# Nanobody mutations against a bacterial addiction module protein

The target was a bacterial addiction module protein, possibly a single domain of it. The site was mostly helical, with greasy side chains such as Leu25, Met32 and Trp61 among polar ones such as His22, Asp33 and Gln41.

Target sequence: MAHLDWSHYPTNELKLVYSTLHAQLTLEPELMDSELMADLQTHLQKAAKADGVDVSTHSQWAAWLNDR

Starting nanobody: QVQLQESGGGLVQAGGSLRLSCAASGRIFNINNMGWYRQAPGKERELVATIAFDGVAIYADSVRGRFTIARDNAKNTVYLQMNSLNPEDTAVYYCNARVVLDDDPRLYRYWGQGTQVTVSS

Here is the predicted structure of the unmutated complex.
Amino acid sequence: MAHLDWSHYPTNELKLVYSTLHAQLTLEPELMDSELMADLQTHLQKAAKADGVDVSTHSQWAAWLNDR
Amino acid sequence: QVQLQESGGGLVQAGGSLRLSCAASGRIFNINNMGWYRQAPGKERELVATIAFDGVAIYADSVRGRFTIARDNAKNTVYLQMNSLNPEDTAVYYCNARVVLDDDPRLYRYWGQGTQVTVSS
């Protein structure tokens, strides 16, 4: 798959979409296999790392996602 | 590429416990989810447990309440704590990971070589 360009969308919109889909993982486990969701997560983690967030720490990652 | 190394399998009596580990190494940007599958002789490989990057876990009904999956994102390692083991749990256990490689946005699937768990009566 060619690169997706997430920069057309505000970061806070992307955080909301990601968090909404993630909240559904136990009801829709096939989301764990979604390339789109994985690509969105990767994009957001790059942005969080650029803001100095340790994304390997769940509390820091969650706080960054909720800062919208 | 990515390599998955399992450890912790072995022989245990019914009612006992084992802890499996699987460490991922290679050109990893992130690991979207990690998990464990198992295959007993003559049966299809089945999901045991899987865990997302930020801790959401899904368990097969047959292991719920007895097995606990956890991950350490700093070490790219997943653990499976198996309690109250019974002979029906005897199988080869395979680590599985869904990985995004450095500079590649695609989601790749990797498997470990498997570790034998044998539960005797």
């Amino acid at each position: 798959m060619a690169h997706l360009d997430w920069s057309h969308y505000p970061t806070n919109e992307l955080k909301l979409v990601y968090s909404t889909l993630h909240a559904q993982l136990t009801l829709e486990p096939e989301l764990m296999d979604s390339e789109l969701m994985a690509d969105l997560q990767t994009h957001l983690q790059k942005a969080a790392k650029a803001d100095g967030v340790d994304v390997s720490t769940h509390s820091q990652w969650a706080a960054w996602l909720n800062d919208r | 590429q990515v390599q998955l190394q399992e450890s912790g399998g072995g022989l245990v009596q019914a009612g006992g416990s084992l802890r499996l580990s699987c460490a991922a190494s290679g050109r990893i940007f992130n690991i979207n989810n990690m998990g464990w599958y198992r295959q007993a002789p003559g049966k299809e490989r089945e999901l045991v447990a899987t865990i997302a990057f930020d801790g959401v876990a899904i368990y097969a009904d047959s292991v719920r309440g007895r097995f606990t999956i956890a991950r350490d994102n700093a070490k790219n390692t997943v653990y499976l704590q198996m309690n109250s083991l019974n002979p029906e749990d005897t199988a080869v256990y395979y680590c599985n990971a869904r990985v995004v490689l450095d500079d590649d946005p695609r989601l790749y699937r990797y498997w470990g070589q498997g570790t034998q768990v044998t539960v005797s009566s």

All structures and binding outcomes were computed, and none was measured. Numbering runs sequentially along each chain, without an antibody scheme. Every mutation was in the nanobody, and each candidate was built on and compared with the working design, the best up to that point.

## Phenylalanine in place of both Asn30 and Pro105

Asn30 in CDR1 hydrogen-bonded to target Thr42 and Gln45, and Pro105 in CDR3 rested on target His3. The candidate ranked lower and was dropped. It could not be placed reliably on the target, leaving the effect of each ring unclear.

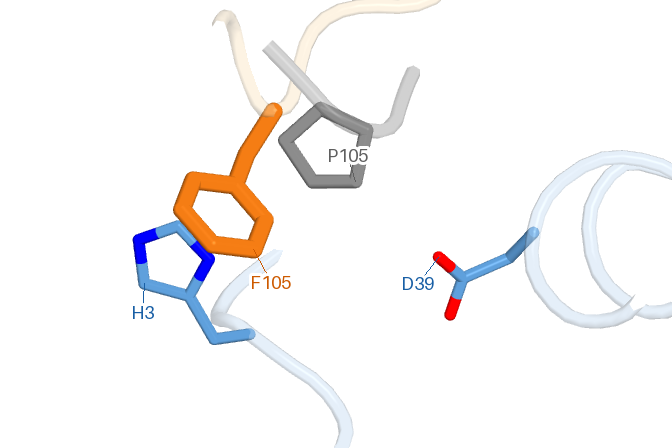
Phenylalanine in place of Pro105 near target His3 and Asp39, designs overlaid, with old side chains gray, new ones orange and target residues blue. Dashes in these pictures mark polar contacts in a single prediction; some don't hold up in repeat predictions, and the text doesn't count them.

## Valine in place of Asn30, tryptophan in place of Phe53

Asn30 supplied the same hydrogen bonds, while Phe53 in CDR2 lay against target Gln45, Val55 and Trp61. Predicted binding was weaker, so the starting design stayed. The pose was uncertain, but valine cannot replace an amide's hydrogen bonds, and tryptophan may have been too bulky.

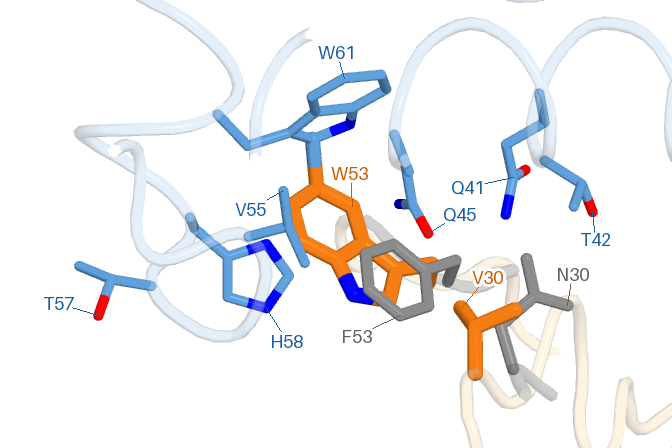
Valine in place of Asn30 and tryptophan in place of Phe53, near target Thr42, Gln45, Val55 and Trp61.

## Serine in place of Asn32, leucine in place of Asp54

Asn32 in CDR1 hydrogen-bonded to target Gln41 and the Met32 backbone. Asp54 in CDR2 bonded to target His22 and touched His58. Predicted affinity was essentially unchanged, and neither mutation was kept.

The shorter serine hardly reached its partners, whereas leucine settled among target Tyr18, His22, His58, Trp61 and Leu65, with a backbone hydrogen bond to His22. Added hydrophobic packing may have offset the lost polar bonds.

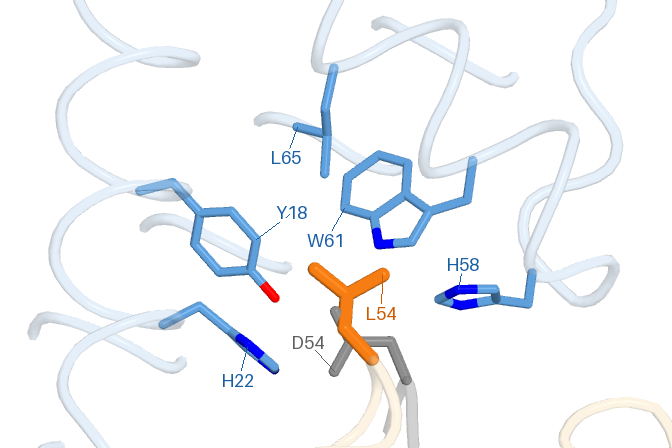
Leucine in place of Asp54, with target Tyr18, His22, His58, Trp61 and Leu65.

## Glutamate in place of Asp103, phenylalanine in place of Pro105

In CDR3, Asp103 had no lasting contact with the target, and Pro105 touched target His3. The calculation favored this candidate, which became the working design.

Glu103 also stayed clear of the target, but Phe105 lay against target Lys46, whose long carbon chain can support a ring. That was the likelier source of the gain, though the mutations were not separated. Nanobody Arg98 traded its salt bridge with target Asp33 for hydrogen bonds to the backbone of Met32 and Asp33.

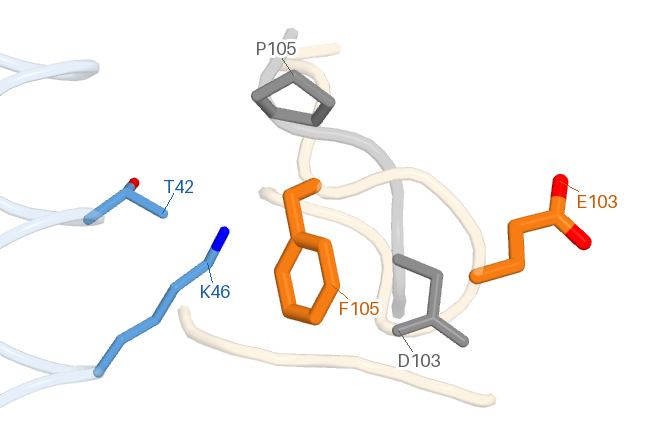
Phenylalanine in place of Pro105 and glutamate in place of Asp103, designs overlaid, with target Thr42 and Lys46.

## Aspartate in place of Ala52, leucine in place of Phe105

Ala52 in CDR2 touched target Met32, and Phe105 leaned on target Lys46. Predicted affinity fell sharply, and the pair was discarded. No dependable pose emerged, although a charge beside the greasy methionine could have been costly.

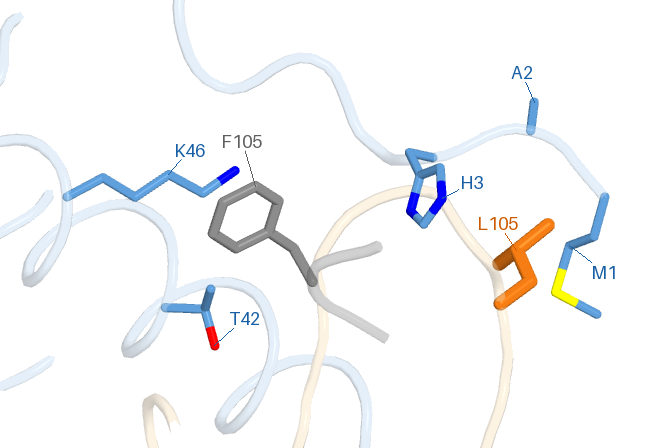
Leucine in place of Phe105, designs overlaid, near target His3, Thr42 and Lys46.

## Tryptophan in place of Asn32, threonine in place of Phe105

Asn32 now sat against target Ala38, with Phe105 still on target Lys46. This was a poorer predicted binder and was not retained.

Tryptophan bonded to the target's Met32 backbone and covered Met37, Ala38 and Gln41, while threonine hydrogen-bonded to target His3 and left Lys46. Nanobody Phe53 lost target Val55, and Arg98 loosened its hold on target Asp33. These losses apparently outweighed the new contacts.

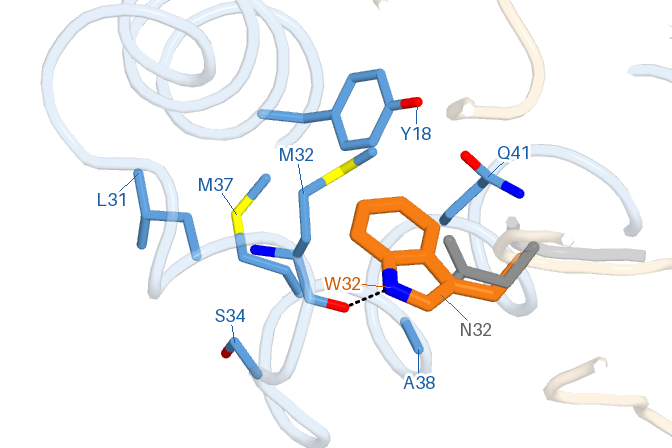
Tryptophan in place of Asn32, with target Met32, Met37, Ala38 and Gln41.

## Phenylalanine in place of Asn33, arginine in place of Asp54, tyrosine in place of Phe105

Asn33 in CDR1 touched target Met32 and bonded to its backbone. Asp54 hydrogen-bonded to target Tyr18, His22 and Trp61, and Phe105 met target Lys46. The candidate was disfavored by the calculation and set aside. Its placement was unresolved, but removing Asn33's bond or reversing the charge at 54 could each have hurt.

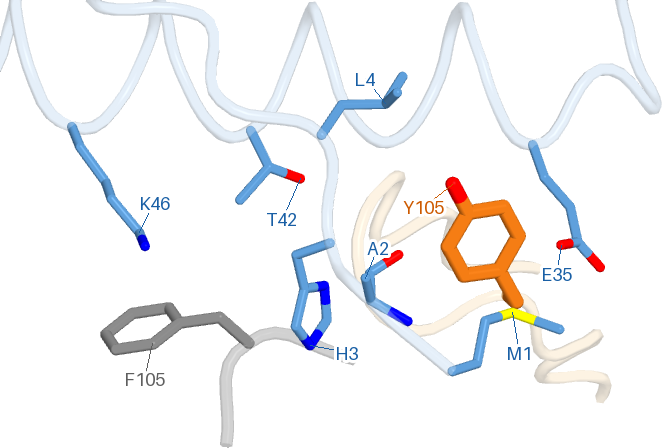
Tyrosine in place of Phe105, designs overlaid, near target His3, Glu35, Thr42 and Lys46.

## Phenylalanine in place of Asp54, leucine in place of Phe105

Asp54 bonded to target Tyr18, His22 and Trp61, while Phe105 covered target Lys46. Predicted affinity fell, leaving the working design as it was.

Phe54 nestled against target His22, His58 and Trp61 without the hydrogen bonds. Leu105 touched target Lys46 and His3, bonding to the latter through its backbone, while nanobody Arg106 lost His3. The new packing seemingly did not repay what was removed.

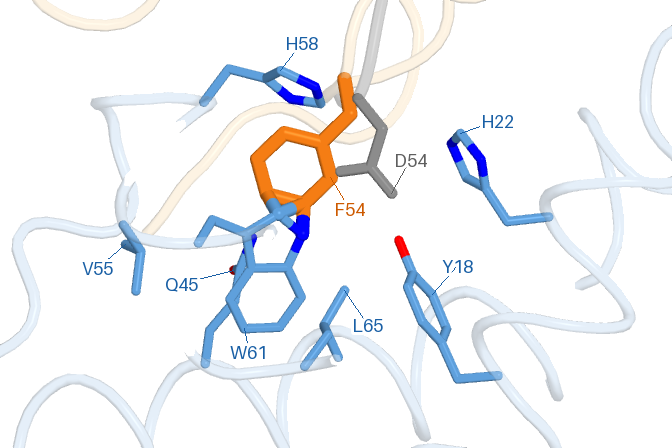
Phenylalanine in place of Asp54, with target Tyr18, His22, His58 and Trp61.

## Alanine in place of Asp54, glycine in place of Arg98

Asp54 held the same hydrogen bonds, and Arg98 in CDR3 bonded to the backbone of target Met32 and Asp33. The candidate ranked far lower and went no further. It had no trustworthy pose, plausibly because polar anchors were stripped from both loops at once.

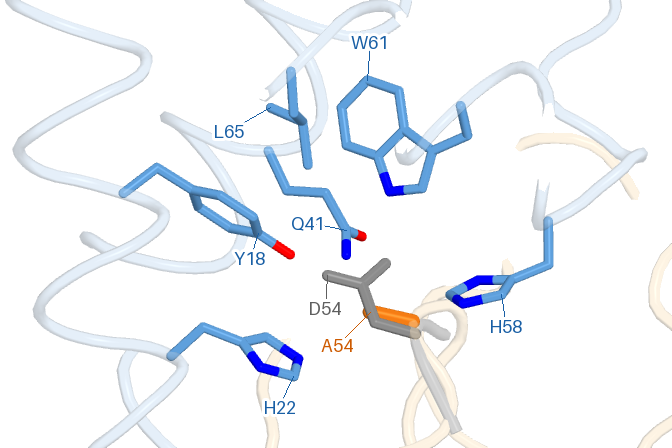
Alanine in place of Asp54, designs overlaid, near target Tyr18, His22, His58 and Trp61.

## Phenylalanine in place of Thr50, tyrosine in place of Arg109

Thr50 in CDR2 touched target Met32, and Arg109 in CDR3 only grazed target Asp33. Predicted binding stayed about level, and the working design stood.

Phe50 merely brushed target Met32, as Tyr109 did target Asp33 and Glu35. Nanobody Arg98 regained its salt bridge to Asp33 but gave up other contacts there. Neither ring seemed to find much surface to cover.

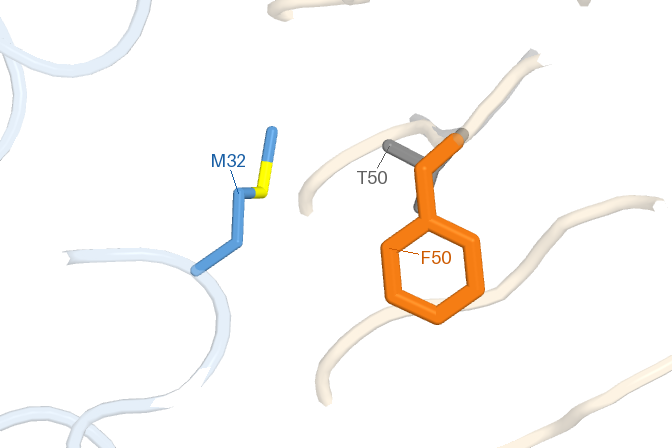
Phenylalanine in place of Thr50, with target Met32.

## Valine in place of Phe53, glutamine in place of Arg98

Phe53 spanned target Gln41, Gln45, Val55 and Trp61, and Arg98 held the target backbone at Met32 and Asp33. Predicted binding was much weaker, so both residues were left as before. The complex could not be modelled with confidence. Valine probably left a gap, and glutamine lacked arginine's reach and charge.

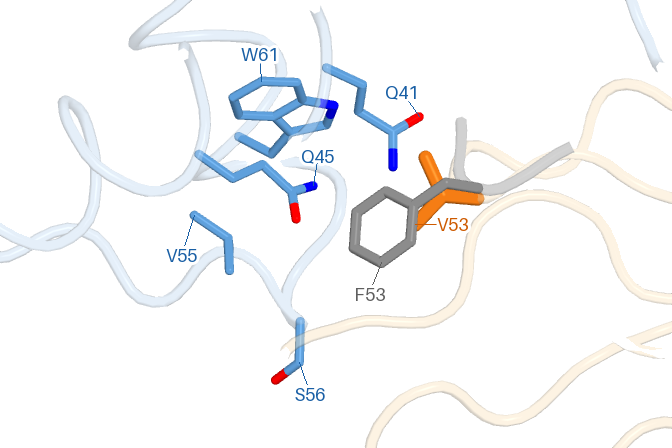
Valine in place of Phe53, near target Gln41, Gln45, Val55 and Trp61.

## Tyrosine in place of Ala52, leucine in place of Val56

In CDR2, Ala52 met target Met32, and Val56 lay on target His22 and Leu25. The candidate ranked higher, and both mutations entered the working design.

Tyr52 reached target His22 and Leu25, and Leu56 and nanobody Ile58 also pressed on Leu25. The larger side chains probably covered this hydrophobic patch more fully. Arg98 recovered its salt bridge with target Asp33, although nanobody Asn30 lost its bond to target Gln45.

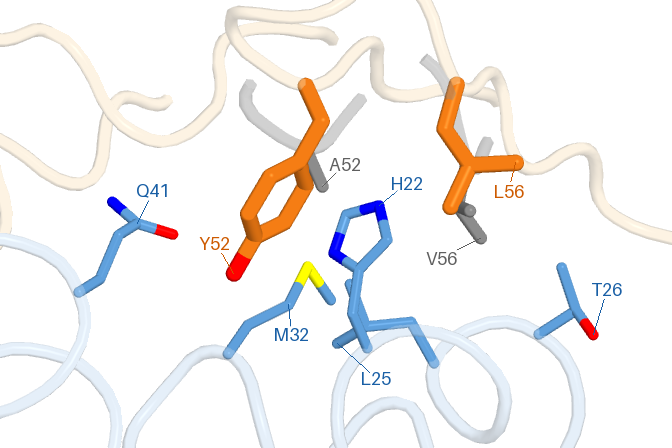
Tyrosine in place of Ala52 and leucine in place of Val56, with target His22, Leu25, Thr26 and Met32.

## Isoleucine in place of Arg106, lysine in place of Arg109

In CDR3, Arg106 touched target Met1, and Arg109 now formed a salt bridge with target Asp33. The calculation strongly disfavored the pair, which was dropped. No reliable pose was available to explain this. Lysine preserved the positive charge, making isoleucine the more drastic change.

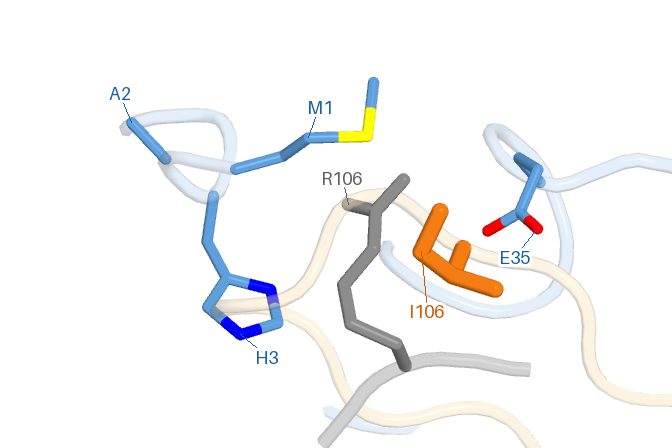
Isoleucine in place of Arg106, designs overlaid, near target Met1, His3 and Glu35.

## Phenylalanine in place of Asn30, asparagine in place of Asp54, isoleucine in place of Arg106

Asn30 by now only skimmed target Gln41 and Gln45. Asp54 bonded to target His22 and touched Trp61, and Arg106 met target Met1. A much poorer predicted binder resulted, and nothing was kept. With the pose undetermined, no single mutation could be blamed.

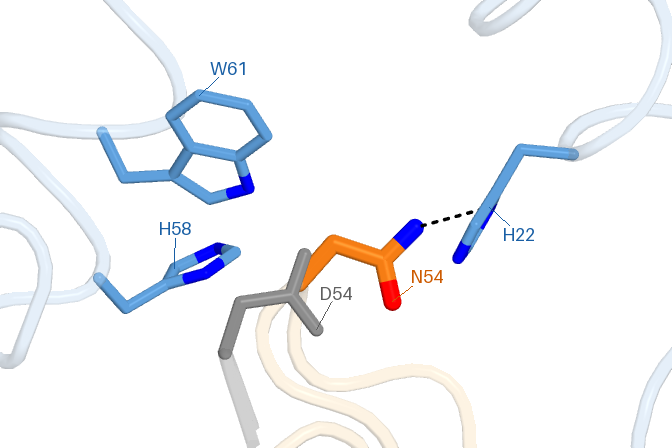
Asparagine in place of Asp54, with target His22, His58 and Trp61.

## Phenylalanine in place of Asn30, isoleucine in place of Arg106

Asn30 lay loosely by target Gln41 and Gln45, and Arg106 by target Met1. Predicted affinity dropped steeply, and the working design remained. The pose was again uncertain, this time with Asp54 intact. Ile106 was common to this and the previous two candidates, making it a suspect, though it was never tested alone.

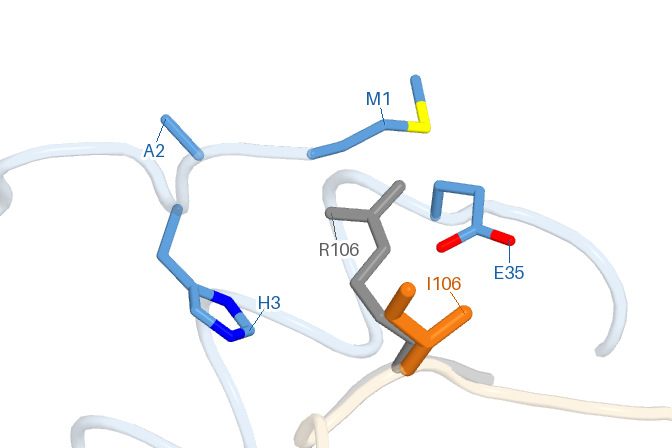
Isoleucine in place of Arg106, designs overlaid, beside target Met1, Ala2, His3 and Glu35.

## Glutamate in place of Asp54, isoleucine in place of Phe105

Asp54 engaged target His22 and Trp61, while Phe105 rested on target Thr42 and Lys46. This candidate ranked much lower and was discarded. No convincing pose was found. The longer acid may have fitted poorly, or branched isoleucine may have failed to replace the flat ring.

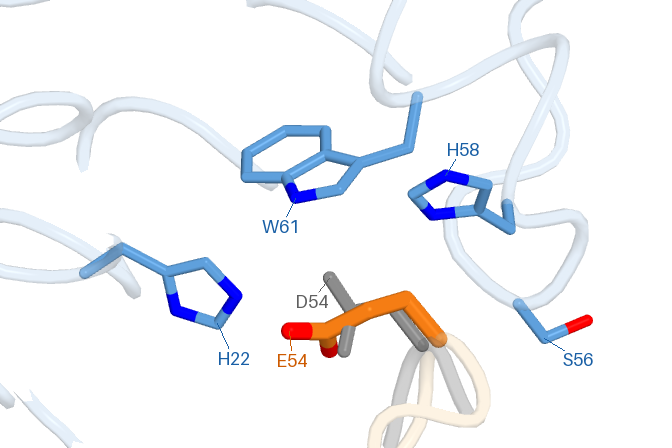
Glutamate in place of Asp54, designs overlaid, near target His22, His58 and Trp61.

## Leucine in place of Phe29, phenylalanine in place of Asn30, lysine in place of Arg109

Phe29 in CDR1 lay on target Thr42 and Lys46, Asn30 scarcely met target Gln41 and Gln45, and Arg109 paired with target Asp33. Predicted binding was far stronger, and the candidate became the working design.

The pose shifted. Leu29 touched target Val55, Phe30 packed against target His58 and Trp61, and Lys109 kept the salt bridge. Nanobody Phe53 left target Gln41, Gln45 and Val55 and gained His58. Phe30 had appeared only in lower-ranking candidates while Phe29 was present, so the smaller leucine may have let it reach this aromatic patch, though other mutations also differed.

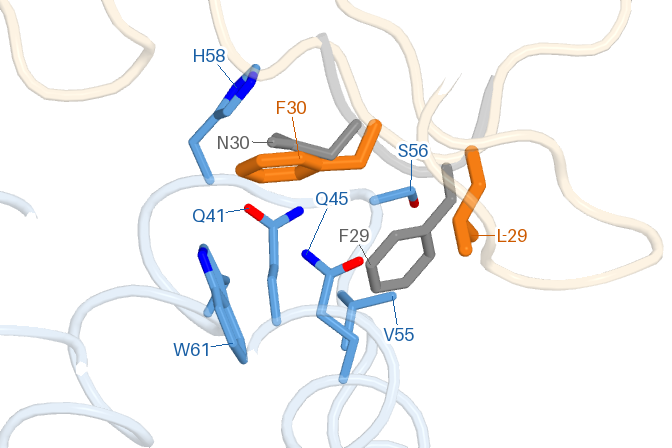
Leucine in place of Phe29 and phenylalanine in place of Asn30, designs overlaid, with target Gln45, Val55, His58 and Trp61.

## The resulting design and what the target favored

That last candidate was the best overall, ranking far above the start with a confidently modelled interface. It carried Leu29, Phe30, Tyr52, Leu56, Glu103, Phe105 and Lys109.

Final nanobody: QVQLQESGGGLVQAGGSLRLSCAASGRILFINNMGWYRQAPGKERELVATIYFDGLAIYADSVRGRFTIARDNAKNTVYLQMNSLNPEDTAVYYCNARVVLDEDFRLYKYWGQGTQVTVSS

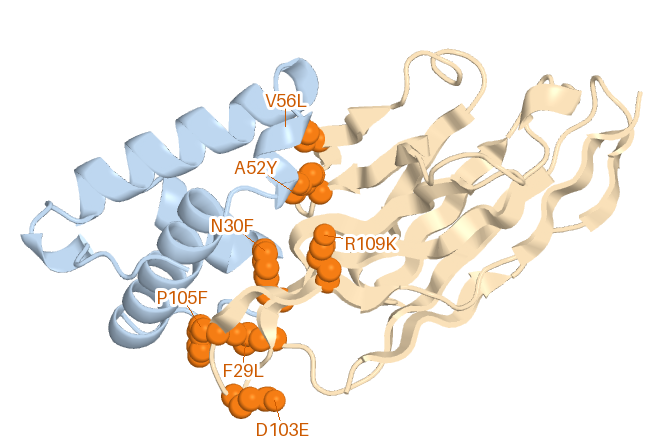
The whole final complex, target pale blue and nanobody pale orange, with side chains that differ from the start as orange spheres.

The predictions favored rings at nanobody positions 30 and 53 against target His58 and Trp61, with leucine at 29 on Val55. They also favored Tyr52 and the aliphatic Leu56 and Ile58 across target His22, Leu25, Thr26 and Met32. In CDR3, Phe105 covered target Gln45, Lys46 and Lys49, and Leu107 met Ala38.

Polar anchors completed the modelled interface: nanobody Asn32 bonded to target Gln41 and Asp54 to His22, while the positive Arg98 and Lys109 paired with target Asp33.

The calculation disfavored candidates that shortened Arg98, replaced Phe53 or Phe105, or carried Asp52 or Ile106. No candidate replacing Asp54 improved, and only the one with leucine held level. Because mutations always came in groups, these preferences were best supported as combinations.